Q: What is the starting design, and how does it sit on its target?

A: It is an antibody Fv against ribonuclease HII from Pelagibacter ubique.

Target: MKILAGVDEVGRGSLIGPVYAAAVILNNSIDKKLLKDSKTLTKDKREELEKYIKKNSIWAIGQASTKEIEKINILHASLLAMKRAILKLKIKPSLVLIDGNKLPDLKNYKLEYVIKGDQKIPSISAASIIAKVSRDKFITKLSKEFNNYGWDTNSGYGTKEHLKAIKQFGITKYHRKTFSPISDLL

Starting Fv: VH: EVQLVQSGAEVKKPGESLKISCKGSGYDFTSHPLGWVRQMPGEGLEWLGIIWPASSQIKYSPSFQGQVTISVDKSINTAYLHWSSLKASDTAMYFCARQILFLSYDDKEDEYFHPWGQGTLVTVSS VL: EIQMTQSPSTLSASVGDRVTITCRASQSIIKGLAWYQQKPGKAPKLLIYKTSTLQSGVPSRFSASGSGTEFTLTISGLQPDDFATYYCQQTYKLPLAFGQGTKVEIK

The predicted pose of the binder on its target:
Amino acid sequence: MKILAGVDEVGRGSLIGPVYAAAVILNNSIDKKLLKDSKTLTKDKREELEKYIKKNSIWAIGQASTKEIEKINILHASLLAMKRAILKLKIKPSLVLIDGNKLPDLKNYKLEYVIKGDQKIPSISAASIIAKVSRDKFITKLSKEFNNYGWDTNSGYGTKEHLKAIKQFGITKYHRKTFSPISDLL
Amino acid sequence: EVQLVQSGAEVKKPGESLKISCKGSGYDFTSHPLGWVRQMPGEGLEWLGIIWPASSQIKYSPSFQGQVTISVDKSINTAYLHWSSLKASDTAMYFCARQILFLSYDDKEDEYFHPWGQGTLVTVSS
Amino acid sequence: EIQMTQSPSTLSASVGDRVTITCRASQSIIKGLAWYQQKPGKAPKLLIYKTSTLQSGVPSRFSASGSGTEFTLTISGLQPDDFATYYCQQTYKLPLAFGQGTKVEIK
């Protein structure tokens, strides 16, 4: 029996917080058309779709912390998040399709990468949605404690408003210390 | 009017403690970083460090790390420079200023006034 | 740490002269440079930030340019009020740093 998992990551370019990844094994009954149209969704519709995917899949989330990103760089932290997501799946997939052009170091799994896989492979698209919604919820929670940086709208990315806030209020413990311009203020 | 007003001149002996102040008015004190600058007699400007009042986050020049303490009391919009034990080499004029920073992604938002305090002369002699 | 080297250390000039002061950074600071004017016994005054942007109230005879590691301040048509010491400061990366200053004196 072939058991296919799709994997994608989110948050690699953000100035704050962990990088997230999701691994998803879709139920055969899922409406794959809903996954193809996901990129144009509003926040509310994306959250509804995430609930639908979770109800109709075996899924797991992995992450790599801000401290881990500082220690092993963003590329390896992204791969680590993906590895963690795959290892948390309750069923071992016979094939794992990973968005991008790099593979994590993972023994006893068959891994293949797919360039622009989130556009081509339904399970990767589902993983993209789960990872994004999960990370955005975490960042929104942080924005309640650190409310001057606009994280609830910019998800920690280096928008004009986020950078202005860094200049005005300084860096926080969630800012990725090795990323420019954070590193220029250390 | 945006102002930084510093405490008056000080004459001290080596080994004494001292705390000088810089009070901001006419702006949101917690929304702008504040810098401290030293000028030794007849010499140029030296950057001592920066404080972000909102978080009390501080960064010192390596040359001054451990020699002086920067702090803030947000309730009265006042920043401080503090020596636990003065040396004759601490004799200088000390300025506070709203600190300019350039971040390459935000170079279109520079409408802030950047006043300096009038300076506090600190004289340390036997 | 970024070192700022300013030249000349002293400059003699007459009213009406065009003067140019240079500032060199030990590594790229992109456009993160400010210029200050200081008169004896007074606090420094911001003239220019972001390399070339005049602070409000600064006369148009002051101008500045540069990027990366090389920066200039120019005073076109020197006035009596302009005899002072001028400092550059890199405002790009902590720890911040001033140049050693340029004293502009009457000839």

Every structure and outcome here is computed, not measured. Numbering runs sequentially along each chain. HC and LC mark the antibody's heavy and light chains, and unprefixed residues belong to the target.

The Fv covers the K160–F169 helix, the following loop and the target's C-terminal end. In CDR-H3, HC L103 nestles among L163, I166, K167 and P181, while HC D106 and HC D110 form salt bridges with K167. In CDR-H2, HC W52 lies against F169 and G170 and hydrogen-bonds to the K167 backbone. In CDR-L3, LC L94 pairs backbones with D184 and rests on L185.

Q: If we introduce HC Q57E, HC L103F and LC Y92L, should we expect improvement?

A: No, expect a large decline. The mutant has no reliable pose, so its contacts are unknown. Glutamate lacks the amide donor that HC Q57 can offer the I171 backbone, and phenylalanine enlarges the well-surrounded HC L103. LC Y92 only grazes D184 to begin with.

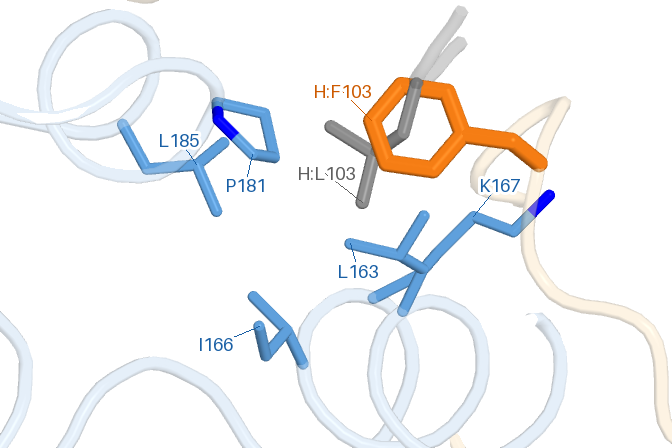
HC L103F overlaid on the earlier pose near L163, I166, K167 and P181, with the old side chain gray, the new one orange and target residues blue. Only one of the repeated predictions is pictured each time, with dashes for its possible hydrogen bonds; the discussion ignores those that don't recur across predictions.

Q: True or false: HC H32T, HC L103F and HC D106M make a weaker binder.

A: True, it is predicted to be weaker. HC F103 still fits, trading L163 for L185. HC M106 touches L163 but gives up the K167 salt bridge. HC T32 skims Q168 as histidine does, while neighboring HC S31 loses its backbone hydrogen bond there. The new greasy contacts may not repay the polar losses.

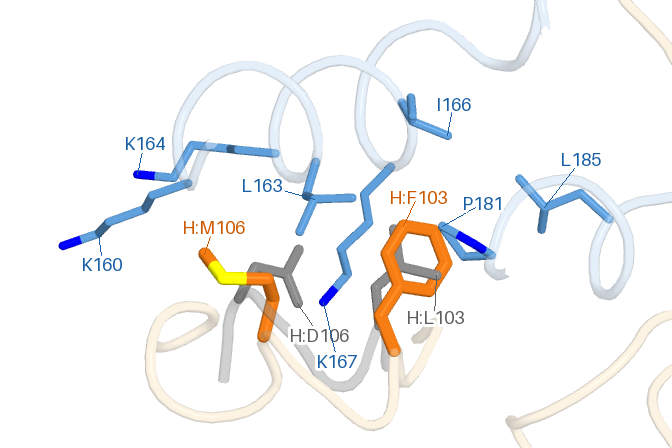
HC L103F and HC D106M near L163, I166, K167, P181 and L185.

Q: What do HC S55K, HC L103Y and HC D106V do to the interaction?

A: They are predicted to loosen it greatly, leaving no dependable pose. Tyrosine brings bulk and a hydroxyl to the nonpolar patch around HC L103, which may be costly. Valine cannot pair with K167, and lysine is much longer than the HC S55 that brushes F169.

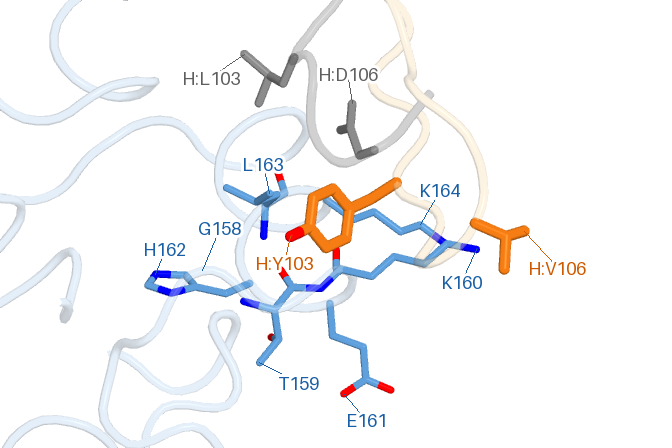
HC L103Y and HC D106V overlaid on the earlier pose near K160, L163 and K164.

Q: Rank HC S55N, HC Y105E and LC Y92K against the incumbent, the best design so far.

A: The incumbent is predicted to bind far more strongly. The original residues are all peripheral: HC S55 by F169, HC Y105 by S180 and P181, and LC Y92 by D184. Such light contacts do not explain why the mutant finds no clear pose.

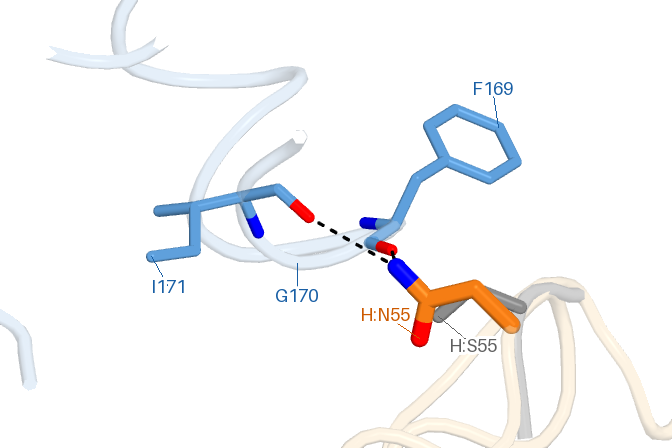
HC S55N beside F169, G170 and I171.

Q: Which way does binding move with HC H32Y, LC Y92P and LC K93R?

A: Sharply downward, by prediction. LC P92 meets D184, and LC R93 goes from resting on D184 to pairing backbones with it and touching L186. Other hydrogen bonds appear too. However, HC Y32 has no lasting contact, HC S31 leaves Q168 and F169, and HC P33 leaves Q168. Gains at the target's tail seem to come at the expense of the CDR-H1 grip.

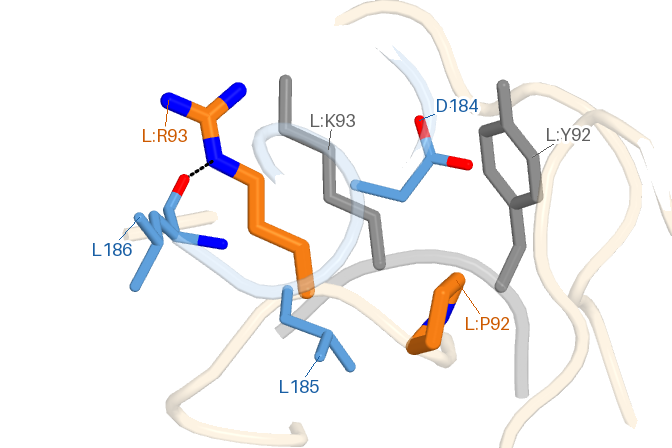
LC K93R and LC Y92P beside D184, L185 and L186.

Q: Would you expect HC W52L, HC Y105D and HC D110Y to destabilize the complex?

A: Yes, severe destabilization is expected, with no trustworthy pose. Leucine has neither the flat face that HC W52 lays on F169 and G170 nor its hydrogen-bond donor. HC D110Y removes a charge partner for K167, and HC Y105D adds an acid near P181. Their separate costs are unknown.

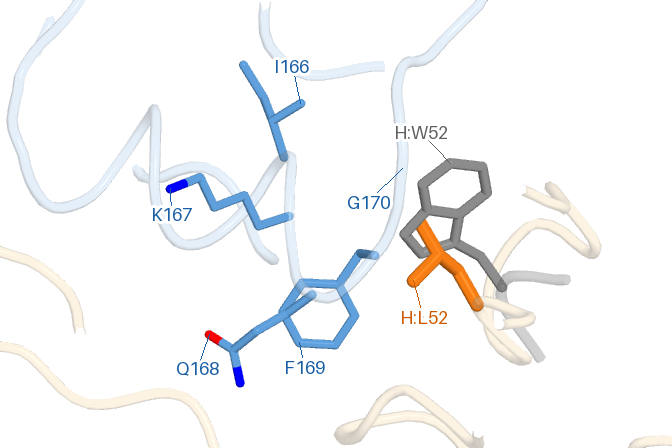
HC W52L near K167, F169 and G170.

Q: Should we expect HC S31N, HC L101I and HC L103M to improve the binder?

A: No, expect a steep decline and an unresolved pose. The changes look mild, but HC S31 and HC L101 hydrogen-bond through their backbones to Q168 and K167, respectively. Branching nearer the backbone at HC 101, or a more flexible methionine at HC 103, could upset a close fit.

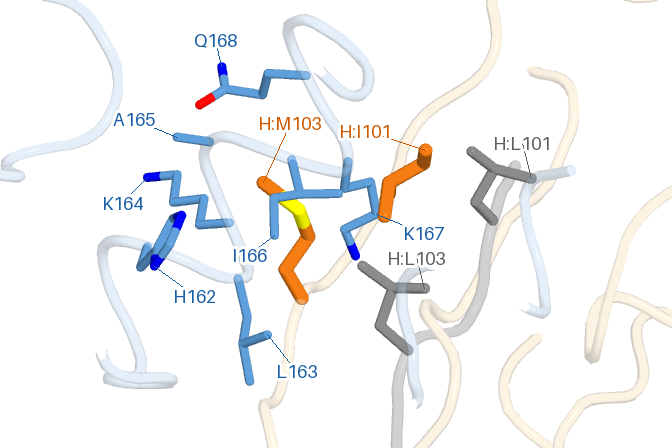
HC L103M and HC L101I overlaid on the earlier pose near L163, I166 and K167.

Q: True or false: HC W52F, HC S55N and HC Y112H weaken binding.

A: False; predicted binding barely shifts, and the incumbent stays. HC F52 keeps the packing on F169 and G170 but loses the K167 hydrogen bond, and HC H112 lets go of Q168. HC N55 reaches the backbones of F169 and I171 with hydrogen bonds that may offset those losses.

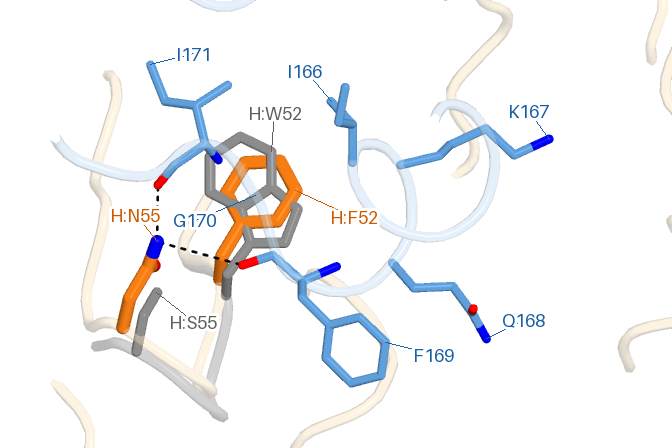
HC W52F and HC S55N near K167, F169, G170 and I171.

Q: Say what HC S31K, HC Y105P and HC D106N do to the interaction.

A: They are predicted to tighten it, and this mutant becomes the incumbent. HC K31 stays on F169 but loses the Q168 hydrogen bond. HC P105 makes no lasting contact, and HC N106 drops the K167 salt bridge, merely brushing K160. The gains lie elsewhere: HC S55 bonds to the F169 backbone, HC Q57 packs against I171, and HC D107 against L163. Proline may favor a better CDR-H3 shape, but no change is isolated.

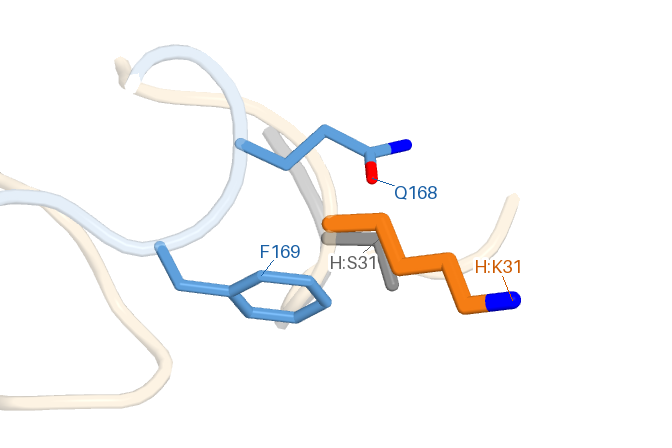
HC S31K beside Q168 and F169.

Q: Which binds more strongly, the incumbent or a mutant with HC S55N, HC K108E and LC Y92K?

A: The incumbent, by a wide predicted margin. Here HC K108 lies against K160 and K164 and forms a salt bridge with E161, which glutamate would repel. The other changes alter residues beside F169 and D184. Without a credible pose, the cause stays uncertain.

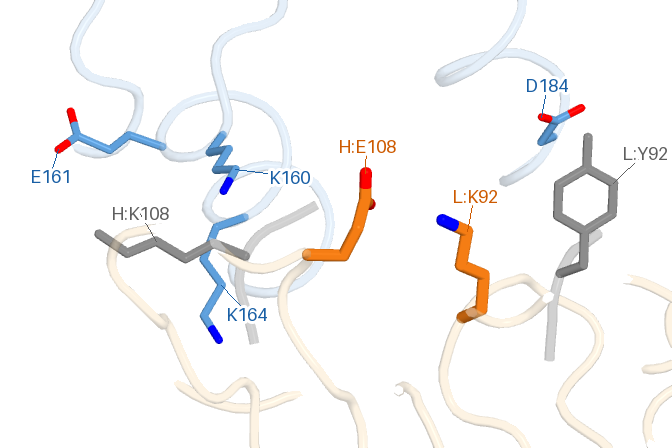
HC K108E and LC Y92K with K160, E161, K164 and D184.

Q: In which direction do HC T30Y, HC A54V and LC L94T move binding?

A: Far downward in the prediction, with no settled pose. HC T30 skims Q168 and F169, and HC A54 sits against F169, so larger residues may crowd that ring. Threonine at LC 94 offers L185 less nonpolar surface than leucine.

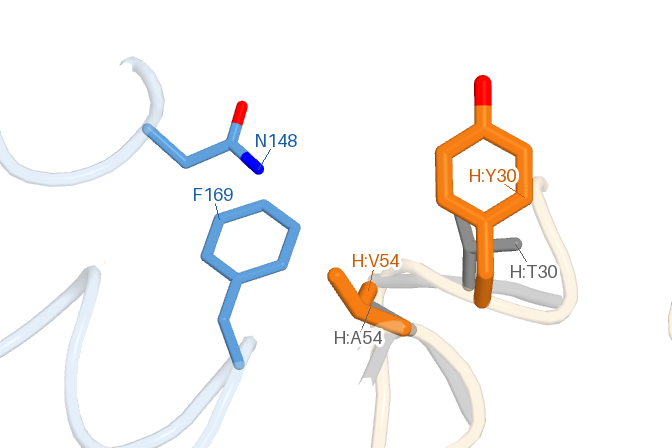
HC T30Y and HC A54V overlaid on the earlier pose near N148 and F169.

Q: Would HC S55N, HC D107E and LC Y92K destabilize the complex?

A: No, it is predicted to be stabilized, and all three carry forward. LC K92 turns a glancing contact into a salt bridge with D184, and LC K93 gains one as well. HC N55 keeps the F169 backbone bond, while HC E107 keeps the K167 salt bridge but leaves L163. Pairing with D184 plausibly outweighs the losses, which include the bridge from HC D110 to K164. Yet HC S55N and LC Y92K also appear together in much poorer mutants, so context matters.

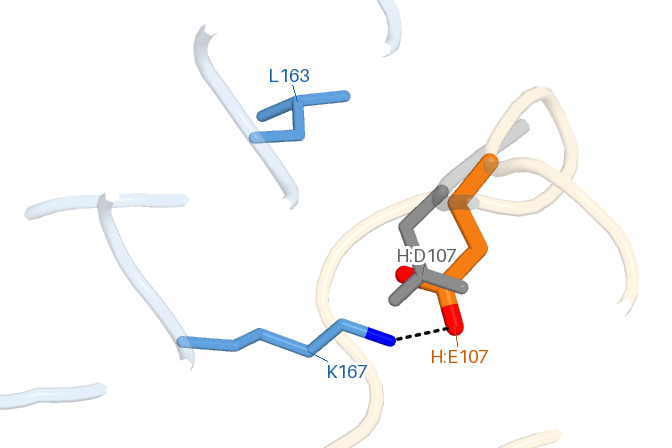
HC D107E beside L163 and K167.

Q: If we introduce HC T30S, HC N55E and LC L94F, should the binder improve?

A: No, expect a large drop and no clear pose. Glutamate cannot donate a hydrogen bond to the F169 backbone as HC N55 can, and phenylalanine may be too bulky where LC L94 meets D184 and L185. HC T30S trims only a marginal contact.

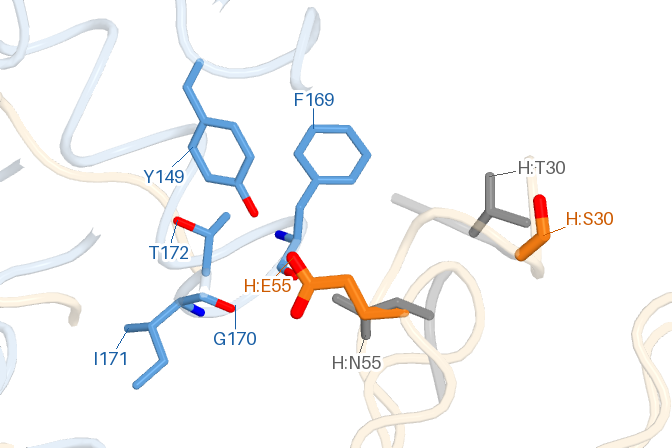
HC N55E and HC T30S overlaid on the earlier pose near F169, G170 and I171.

Q: True or false: HC K31F, HC N55L and LC L94F give a weaker binder.

A: True, it is predicted to be much weaker and cannot be placed reliably. A ring at HC 31 might seem to suit F169, but it arrives with a leucine at HC 55, whose side chain cannot hydrogen-bond. LC L94F recurs, making it a suspect, though never alone.

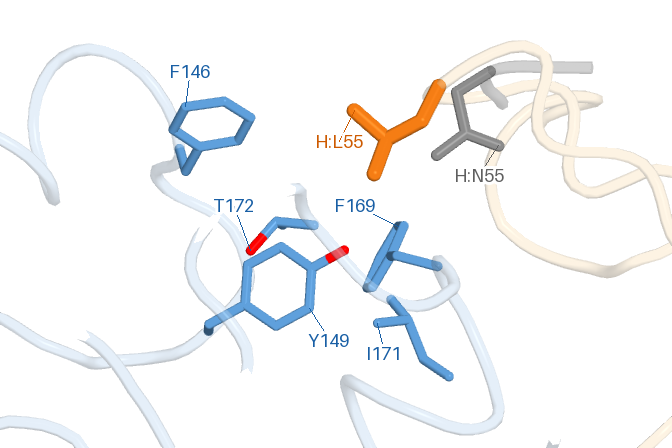
HC N55L near Y149, F169 and I171.

Q: What happens to the interaction with HC K31D, HC W52L and LC K92I?

A: It is predicted to loosen greatly, and the pose becomes uncertain. Aspartate replaces the long HC K31 chain lying on F169, leucine again removes the HC W52 ring, and isoleucine cannot form the salt bridge from LC 92 to D184. Any of these could contribute.

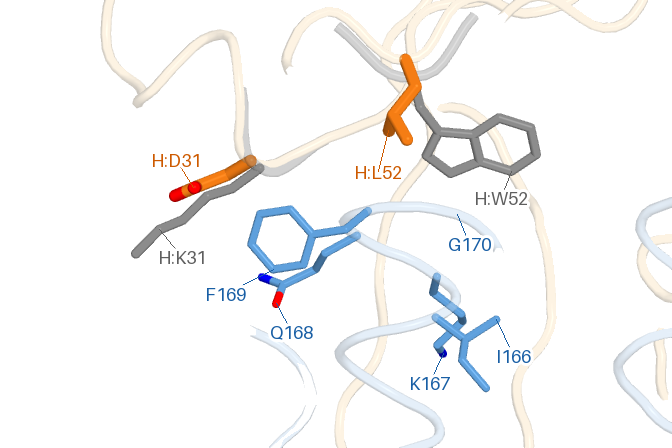
HC W52L and HC K31D overlaid on the earlier pose near K167, Q168, F169 and G170.

Q: Rank HC K108E, HC Y112E and HC H114Y against the incumbent.

A: The mutant is predicted to be stronger and takes over. HC K108 by now only grazes K160, whereas HC E108 packs against it. HC 112 and HC 114 have no persistent target contact before or after. More negative charge may suit this lysine-rich helix. HC K108E also features in a much poorer mutant, but there it removes a bridge to E161 that this incumbent lacks.

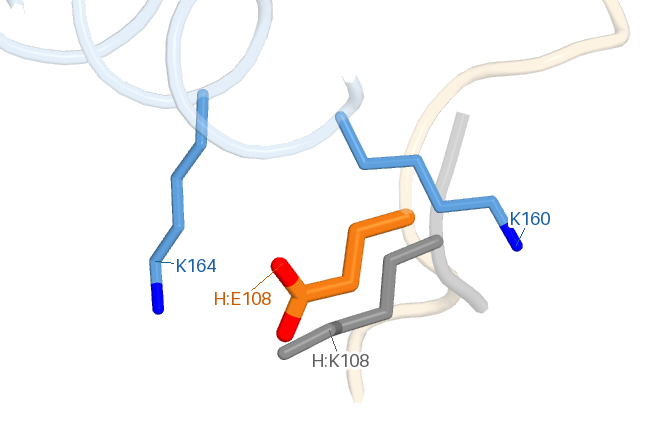
HC K108E beside K160 and K164.

Q: Which design is best overall?

A: This latest one, predicted to bind far better than the start, with a confidently modelled interface. It carries HC S31K, S55N, Y105P, D106N, D107E, K108E, Y112E and H114Y, plus LC Y92K.

Final Fv: VH: EVQLVQSGAEVKKPGESLKISCKGSGYDFTKHPLGWVRQMPGEGLEWLGIIWPANSQIKYSPSFQGQVTISVDKSINTAYLHWSSLKASDTAMYFCARQILFLSPNEEEDEEFYPWGQGTLVTVSS VL: EIQMTQSPSTLSASVGDRVTITCRASQSIIKGLAWYQQKPGKAPKLLIYKTSTLQSGVPSRFSASGSGTEFTLTISGLQPDDFATYYCQQTKKLPLAFGQGTKVEIK

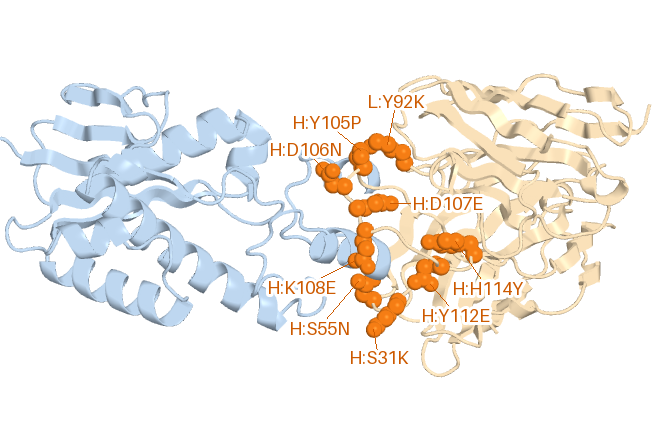
The final complex, with the target pale blue, the binder pale orange and side chains that differ from the start as orange spheres.

Q: What does this target want from a binder?

A: The predictions favor leucines at HC 101, HC 103 and LC 94 against the nonpolar surface of L163, I166, P181 and L185. Around F169 they favor an aromatic at HC 52, a small HC A54, and hydrogen-bond donors at HC 55 and HC 57 for the target's backbone, with HC K31 alongside. They also favor matched charges: acids at HC 107 and HC 108 facing K167 and K160, and lysines at LC 92 and LC 93 facing D184.

They disfavor replacing those leucines, putting leucine at HC 52, or placing charged or greasy residues at HC 55. Because the changes come in groups, these are inferences, and the same change can fare differently among different neighbors.